# Notes on an Antibody Fv Against the Septation Protein SpoVG

The target was the septation protein SpoVG from an unclassified Candidatus Omnitrophota bacterium.

Target sequence: MIEVVRLFKCEGEGNIKAYADVQVAGEVIIKGLRVIAGESGLFVGMPANKSKKDGKYYDIVIFQGDSKKILEDAVLTAYKAE

Starting antibody Fv, heavy then light chain, each numbered sequentially: VH: QVQLVQSGAEVKKPGSSVKVSCKASGGFIFYLAISWVRQAPGQGLEWMGWIALVADDTNYAQKFQGRVIITADESSNTAYMELNSLKSEDTAVYYCAKADIDVDESTGNLIQNSLDIWGQGTMVTVSS VL: DIVLTQTPLSLPVSLGDQASISCRSSQSLLHSDGNTYLHWYLQKPGQSPKLLIYKVSNRASGVPDRFSGSGSGTDFTLKISRVEAEDLGVYFCSQTDENNIVTFGAGTKLELK

In silico complex, binder last:
Amino acid sequence: MIEVVRLFKCEGEGNIKAYADVQVAGEVIIKGLRVIAGESGLFVGMPANKSKKDGKYYDIVIFQGDSKKILEDAVLTAYKAE
Amino acid sequence: QVQLVQSGAEVKKPGSSVKVSCKASGGFIFYLAISWVRQAPGQGLEWMGWIALVADDTNYAQKFQGRVIITADESSNTAYMELNSLKSEDTAVYYCAKADIDVDESTGNLIQNSLDIWGQGTMVTVSS
Amino acid sequence: DIVLTQTPLSLPVSLGDQASISCRSSQSLLHSDGNTYLHWYLQKPGQSPKLLIYKVSNRASGVPDRFSGSGSGTDFTLKISRVEAEDLGVYFCSQTDENNIVTFGAGTKLELK
């Protein structure tokens, strides 16, 4: 079970439109999922941190299989509901 | 509406340090990317560095590397800029500003877009 | 670091004039993601800078359509079709490079003749 527990809509002109925090299985909160305006519409990006080693950003969370679709649907539904 | 309110003016002696605060309202500092920009009297704008807690990202302009420390505290919803080993040429107005962010879809990299919301500025005067 | 050179440093005008301000970069500002992160700010006396134009040609919210930006590569221009008194102040261009390092031009003061 994946629930959105906080949504912050971004005010600027960039392609990150919101950040979302989600609760997984009633027990784990994952912070900083990204609602991104891509060329093919809105999608959800994973939290990513900047590596001090090479200066590139790497995902710190991976959702797989059906959980990925469930997450994306939940976050985008919450974003569109305002 | 995000708003940024900075701490008051400071007068410092050479060799000392200053720590300027930038309190956010209308948003959460965890999700905001905050840049620091200074302006010496009668001079232009000079970017010092930025912080984005959401991506564990702190980056500094080379000129200030080793002298500047940019931090943020979620509990007070405040960003800070500390400048050490002050010299008279550090006399300036110091601004915090919210950076607008793009993400590169192919790499996931965050890209600092424009600075769209600015604090009111903090005058720091360094004199003997 | 990328150097931005603004010309002129001072631009005296009469109200109603057309104004044009140049910003040249020491290297191409075409980012690897295909965007150009070249922005324009106006700083009125005693105020913080305000965003006017982002990514070369996009007006920020509330910015009048008499402001327009153009350019590519290393050569960029801000134009004001009819200068009004509220447009007076110092204009800065800025850029973000591949490493998220921001630099500004030295500024162009738009002032009355």

Every structure and every outcome below was computed; nothing was measured in a laboratory.

## 1. Heavy positions 30, 57, 103 and 109

The first design made four heavy-chain substitutions in the starting Fv: F to Q at position 30 in CDR-H1, D to Y at position 57 in CDR-H2, and V to Q at position 103 and N to Q at position 109, both in CDR-H3. It scored far below the parent, which was kept. F30 had packed on the target's K31, and Q30 held nothing steadily. D57 had formed a salt bridge with K50 and a hydrogen bond with Y57; Y57 of the heavy chain merely packed on K50. Q103 lost contact with I36, and Q109 lost its side-chain bond to the backbone of the target's Y57. Losing the negative charge opposite K50 probably hurt, but the four changes cannot be separated.

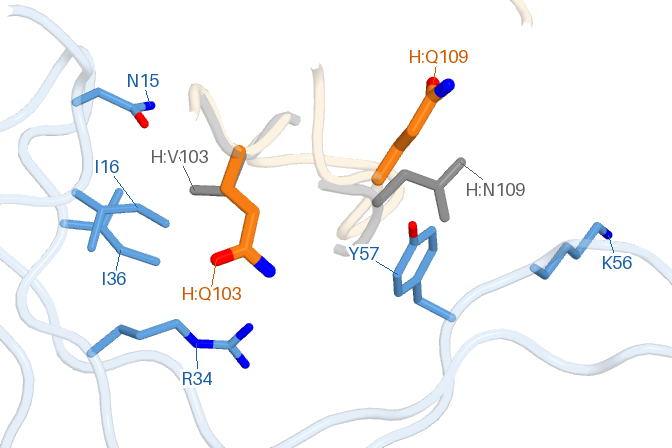
Heavy V103Q and N109Q near target residues N15, I16, R34, I36, K56 and Y57, with old side chains gray, new ones orange and the target blue. Dashes in these pictures mark polar contacts in a single prediction; some don't hold up in repeat predictions, and the text doesn't count them.

## 2. Heavy position 109

This design carried one substitution, N to E at position 109 in heavy CDR-H3. The modelled interface improved plainly, and the design became the new parent. N109 had packed on the target's Y57 and bonded to its backbone; E109 kept the packing but lost that bond. Nearby, the backbone of heavy G108 gained a hydrogen bond to R34. The contacts alone do not account for the gain. One inference is that a negative charge suited a surface where the target's K56 lies close by.

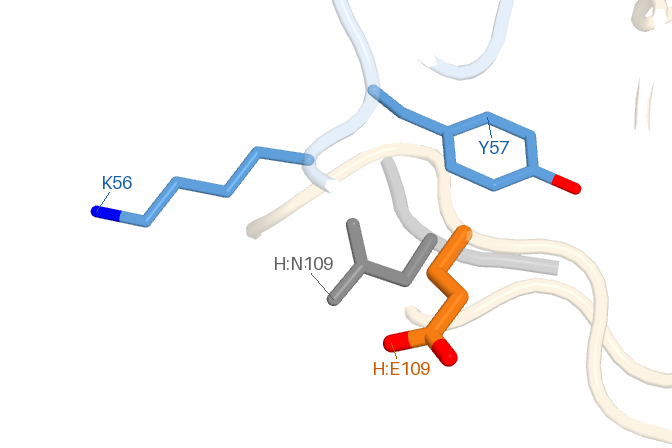
Heavy N109E beside target residues K56 and Y57.

## 3. Heavy positions 98, 100, 102 and 113

Four CDR-H3 substitutions followed in the heavy chain: K to Y at position 98, D to Q at position 100, D to L at position 102 and N to Y at position 113. Predicted affinity was essentially unchanged, so the parent stayed. The side chains of K98, D100 and D102 had bonded to the target's backbone at E11, at E13 and G14, and at N15. Those bonds disappeared, leaving Y98 and Q100 with only marginal contacts and L102 packing on G14 and N15. Meanwhile, Y113 packed on G14 and bonded to the backbone of E13 and G14. The new contacts may have offset the lost ones.

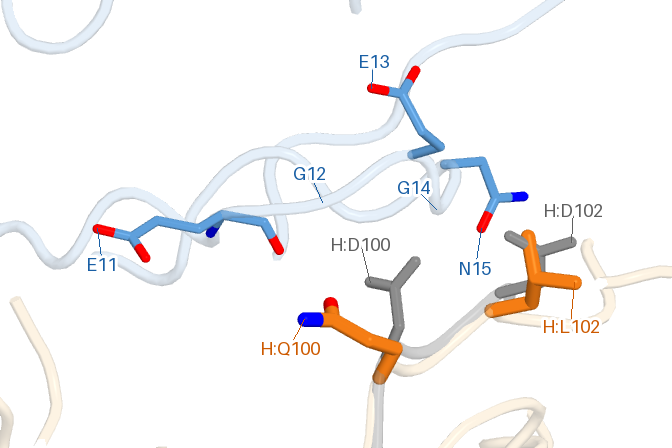
Heavy D100Q and D102L near target residues E11, G12, E13, G14 and N15.

## 4. Heavy position 105

Here E became L at position 105 in heavy CDR-H3, with nothing else altered. The design scored level with the parent, which was retained. Both side chains packed on the target's F43, while heavy V103 lost its contact with I36. Leucine is the more hydrophobic partner for F43, yet by itself that brought no predicted benefit.

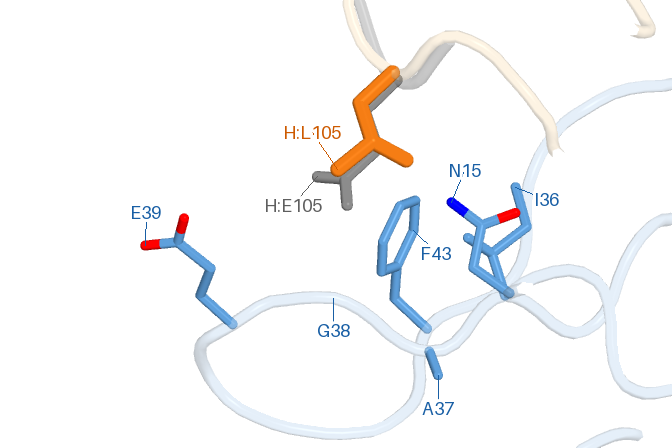
Heavy E105L near target residues N15, I36, A37, G38, E39 and F43.

## 5. Heavy positions 31, 32 and 108, light position 54

This design combined Y to Q at position 31 and L to S at position 32 in heavy CDR-H1, G to W at position 108 in heavy CDR-H3, and Y to A at position 54 in the light-chain framework. It was predicted to destabilize the complex severely, and the parent stayed. Y31 had bonded to R6 and D21 while packing on R6, F8 and Y19; Q31 kept only the packing on F8 and Y19. S32 lost L32's hold on F8, and light A54 lost the bond to E13. W108 added contacts with I36, F43 and G45, which did not rescue the design. Loss of the tyrosine's aromatic ring and hydroxyl at position 31 is a plausible contributor, though not an isolated one.

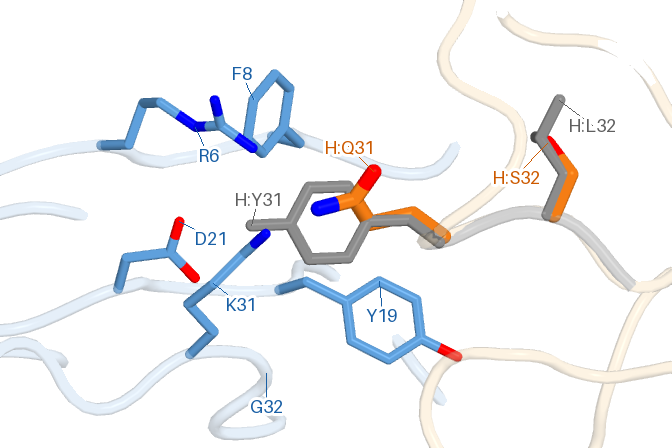
Heavy Y31Q and L32S near target residues R6, F8, Y19, D21, K31 and G32.

## 6. Heavy positions 52, 100, 105 and 110

The next four heavy-chain substitutions were A to F at position 52 in CDR-H2, and D to N at position 100, E to L at position 105 and L to Q at position 110 in CDR-H3. Together they were expected to make a plainly stronger binder, and all four were carried forward in the new parent. F52 made slight contact with Y19. N100 still packed on G12 and E13 but bonded to the backbone of E13 alone. L105 reached G38 as well as F43, and Q110 packed on Y57 as L110 had. E109 gained contact with K56, while the G108 backbone bond to R34 was lost. Replacing D100 removed a negative charge near E13, which may have helped; no single substitution can take the credit.

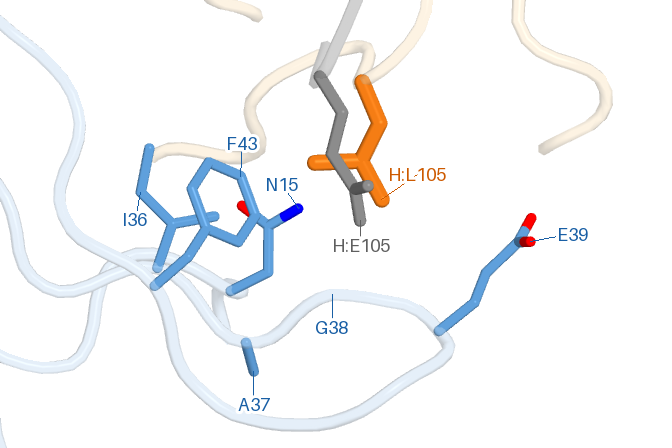
Heavy E105L near target residues N15, I36, A37, G38, E39 and F43.

## 7. Heavy position 103

A single substitution, V to F at position 103 in heavy CDR-H3, was tested next. The modelled interface deteriorated sharply, and the parent was kept. F103 preserved the backbone hydrogen bond to N15 and the packing on I16, and it even added R34 and I36. Elsewhere, heavy A55 lost both its backbone pairing with K50 and its packing on Y57, and D56 lost N49. The larger ring may have been too bulky for this site, improving local contact at the expense of CDR-H2.

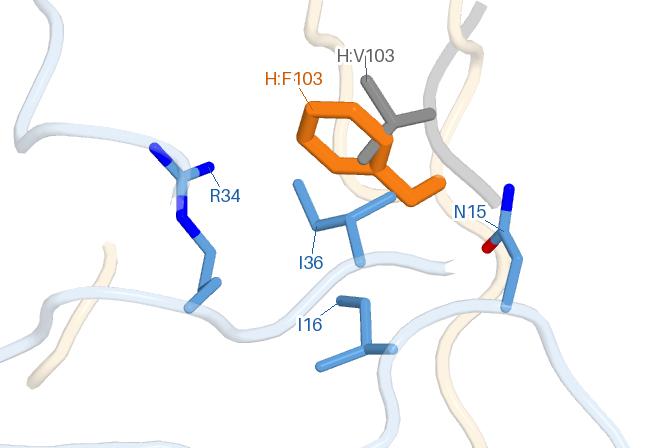
Heavy V103F near target residues N15, I16, R34 and I36.

## 8. Light position 102

In this design V became I at position 102 in light CDR-L3. Predicted affinity did not shift appreciably, and the parent remained in place. Neither side chain had a steady contact with the target, so a slightly larger aliphatic group had little to act on there.

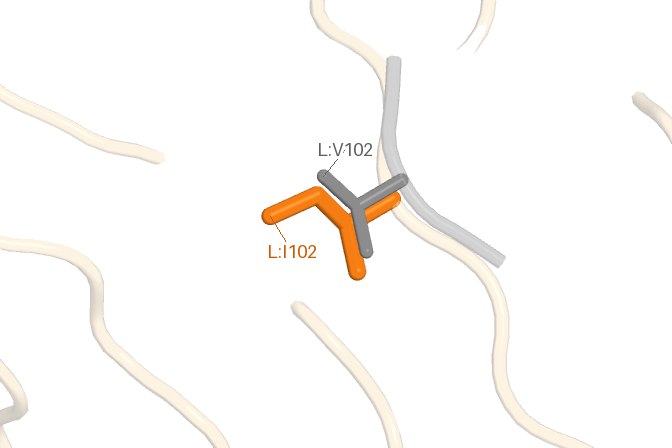
Light V102I, with no target residue close enough to be drawn.

## 9. Heavy positions 28, 30, 31 and 103

Four heavy-chain substitutions were combined: F to D at position 28, F to Q at position 30 and Y to L at position 31 in CDR-H1, with V to Y at position 103 in CDR-H3. The result was expected to be a much weaker binder, so the parent stayed. D28 gained a salt bridge with R6 but lost F8. Q30 had only a marginal contact with K31, and L31 lost the bonds to R6 and D21. Y103 kept its backbone bond to N15 and reached R34 and I36, while the salt bridge between heavy E74 and K31 vanished. The added charge pair did not make up for what was lost, which probably included the polar reach of Y31.

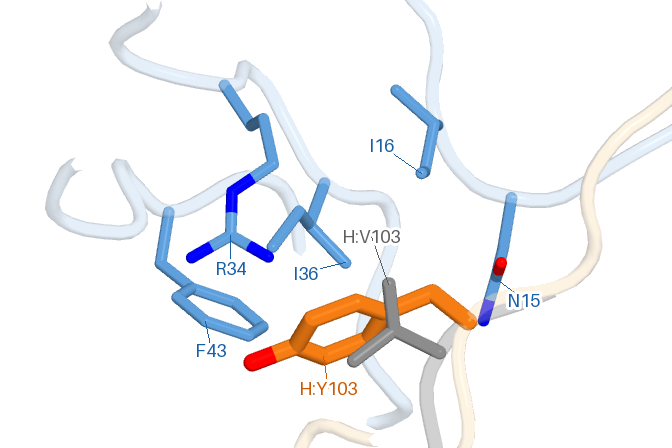
Heavy V103Y near target residues N15, I16, R34, I36 and F43.

## 10. Heavy positions 31, 55, 109 and 110

This design paired Y to I at position 31 in CDR-H1 and A to T at position 55 in CDR-H2 with E to Q at position 109 and Q to I at position 110 in CDR-H3, all in the heavy chain. It scored far below the parent, which was retained. In the parent, Y31 bonded to R6 and D21, the backbone of A55 paired with that of K50, and E109 contacted K56 and the backbone of Y57. The new complex was not modelled reliably enough to say which contacts survived. Removing the hydroxyl at position 31 and the charge at position 109 may both have mattered.

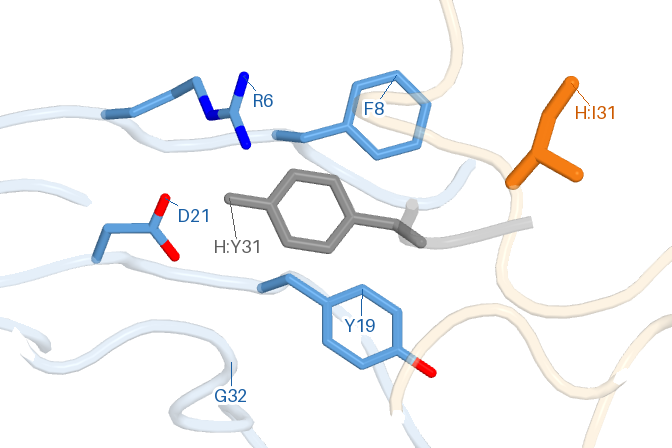
Heavy Y31I, laid onto the earlier design's pose, near target residues R6, F8, Y19, D21 and G32.

## 11. Heavy positions 55, 105, 109 and 110

The heavy chain next received A to D at position 55 in CDR-H2, plus L to A at position 105, E to Y at position 109 and Q to G at position 110 in CDR-H3. The complex was predicted to be greatly destabilized, and the parent stayed. D55 formed a salt bridge with R34 but gave up its backbone pairing with K50. A105 and G110 held no steady contacts, and Y109 packed on Y57 without touching K56. D57 also lost its salt bridge with K50. The small side chains at positions 105 and 110 probably left too little surface to pack.

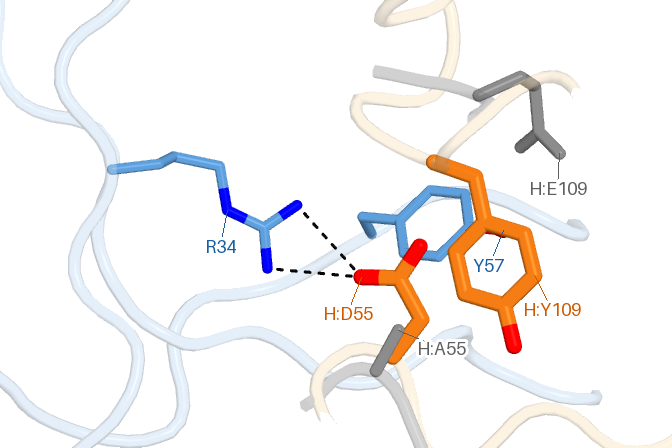
Heavy E109Y and A55D, with the old binder laid onto the new pose, near target residues R34 and Y57.

## 12. Heavy positions 54, 101 and 110, light position 100

This design joined V to P at position 54 in heavy CDR-H2, I to V at position 101 and Q to L at position 110 in heavy CDR-H3, and N to D at position 100 in light CDR-L3. Predicted affinity decreased greatly, and the parent was kept. P54 lost V54's packing on Y19, V101 only grazed I16, and L110 still packed on Y57. Light D100 found no steady partner. Proline's rigidity may have disturbed CDR-H2, but the combination leaves that open.

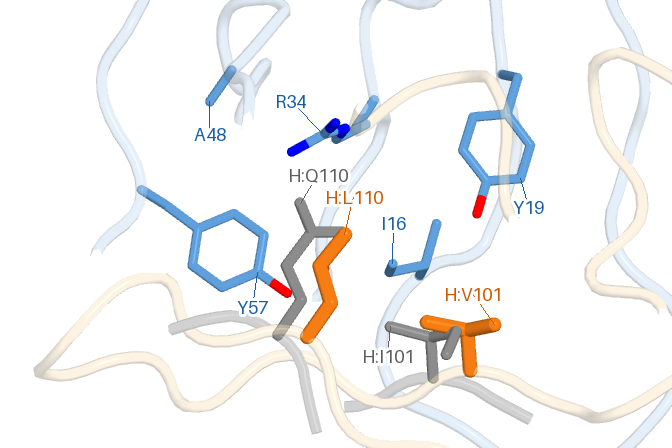
Heavy Q110L and I101V near target residues I16, Y19, R34, A48 and Y57.

## 13. Heavy positions 32, 55, 57 and 100

Four heavy-chain positions changed: L to Y at position 32 in CDR-H1, A to D at position 55 and D to K at position 57 in CDR-H2, and N to G at position 100 in CDR-H3. The design was expected to bind far more weakly than the parent, which stayed. The parent's D57 formed a salt bridge with K50, and its N100 bonded to the backbone of E13. No dependable model of the new interface emerged, so its contacts cannot be read. Placing a lysine where D57 had faced K50 would likely have set two positive charges against each other.

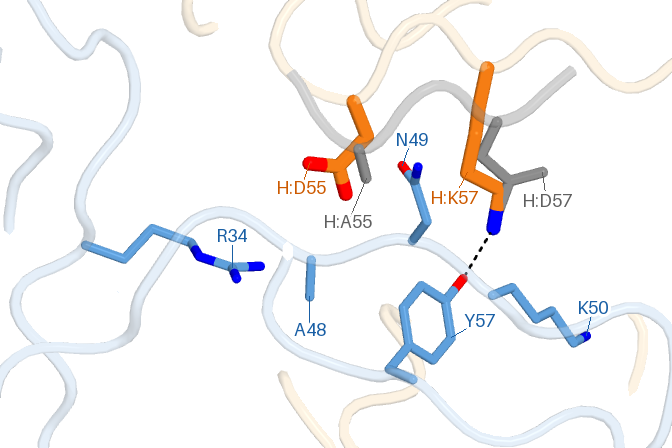
Heavy D57K and A55D near target residues R34, A48, N49, K50 and Y57.

## 14. Heavy positions 109 and 113, light positions 97 and 100

Here E became D at position 109 and N became G at position 113 in heavy CDR-H3, while D became S at position 97 and N became D at position 100 in light CDR-L3. The design scored plainly above its parent, and all four substitutions were carried forward. D109 kept the contact with K56 and the side-chain bond to the backbone of Y57, and it packed on Y57 too. Light D100 formed a salt bridge with K50. G113 touched E13 as lightly as N113 had, and light position 97 stayed out of contact. Heavy D57 lost its contacts with Y57. The new charge pair at K50 is a reasonable, though unisolated, explanation.

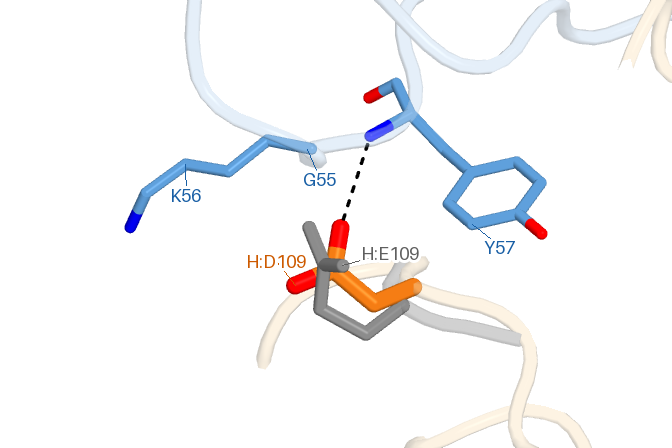
Heavy E109D near target residues G55, K56 and Y57.

## 15. Heavy position 105

One substitution was made, L to I at position 105 in heavy CDR-H3. The design was predicted to bind about as well as the parent, which remained. I105 kept L105's packing on F43 and added I36. The two side chains are similar in size and hydrophobicity, which fits the flat result.

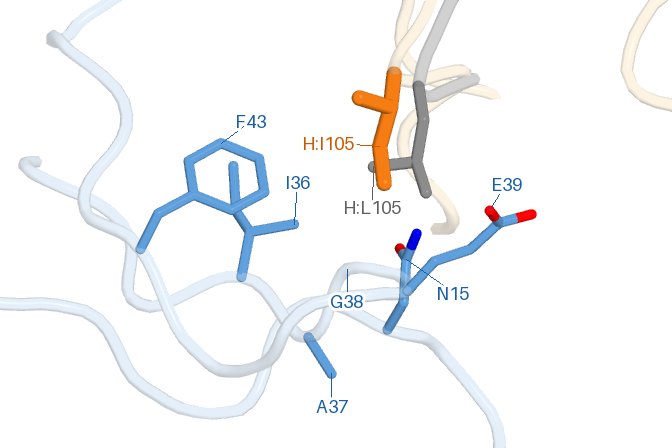
Heavy L105I near target residues N15, I36, A37, G38, E39 and F43.

## 16. Heavy positions 30, 109, 110 and 113

This design combined F to Y at position 30 in CDR-H1 with D to S at position 109, Q to I at position 110 and G to K at position 113 in CDR-H3, all in the heavy chain. The modelled interface deteriorated badly, and the parent stood. Y30 still packed on K31, and I110 still packed on Y57. S109 lost K56 and the bond to the backbone of Y57. K113 gained a salt bridge with E13, yet the design fell well short. Loss of the negative charge near K56 is one likely factor.

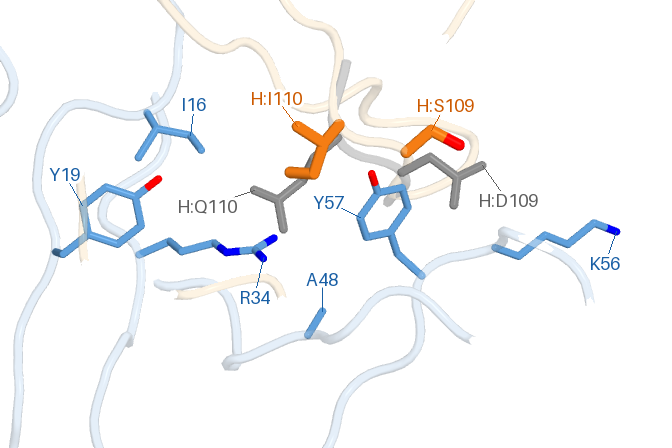
Heavy Q110I and D109S near target residues I16, Y19, R34, A48, K56 and Y57.

## The best design

Design 14 finished as the overall best, and its predicted affinity was far above that of the starting Fv.

Final sequence, heavy then light chain: VH: QVQLVQSGAEVKKPGSSVKVSCKASGGFIFYLAISWVRQAPGQGLEWMGWIFLVADDTNYAQKFQGRVIITADESSNTAYMELNSLKSEDTAVYYCAKANIDVDLSTGDQIQGSLDIWGQGTMVTVSS VL: DIVLTQTPLSLPVSLGDQASISCRSSQSLLHSDGNTYLHWYLQKPGQSPKLLIYKVSNRASGVPDRFSGSGSGTDFTLKISRVEAEDLGVYFCSQTSENDIVTFGAGTKLELK

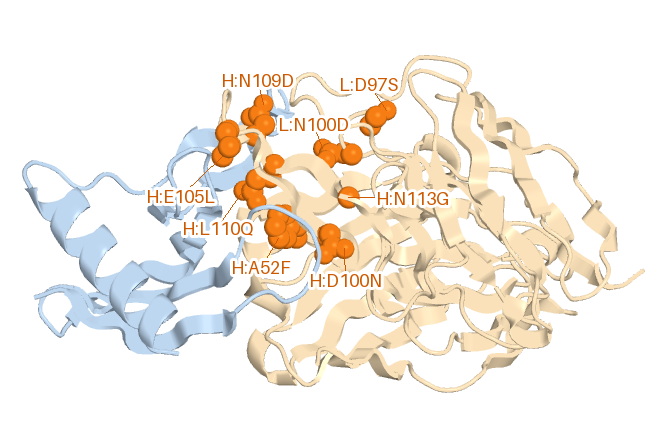
The whole final complex, with the target pale blue, the binder pale orange and the side chains that differ from the start shown as orange spheres.

## What this target wants from a binder

The predictions favored an acid at heavy position 109, near the target's K56. N to E helped by itself, and D was kept within a successful group; Q, Y and S appeared only in designs that fell far behind, always with other changes. Acids also suited K50: heavy D57 paired with it throughout the successful designs, and light D100 joined it in the best one. Light D100 also appeared in a design that did poorly, so it is no guarantee.

Heavy position 103 favored a compact valine. Phenylalanine alone was costly, and Q and Y fared badly in groups. In CDR-H1, the predictions supported keeping Y31, which combined aromatic packing with bonds to R6 and D21, and F30 against K31. Small A55 is also worth keeping, since both T and D there came with large losses. The evidence at these three positions is all from combined changes.

Heavy position 105 was forgiving: E and L scored alike, as did L and I, so a side chain able to pack on F43 seems sufficient. Alanine there appeared only in a poor group. Position 110 remains unsettled, because glutamine arrived within a successful group and its replacements were never tested alone.

What the predictions advise against is bulk at heavy position 103, loss of the acids facing K50 and K56, and trusting one new salt bridge to repay disruption elsewhere.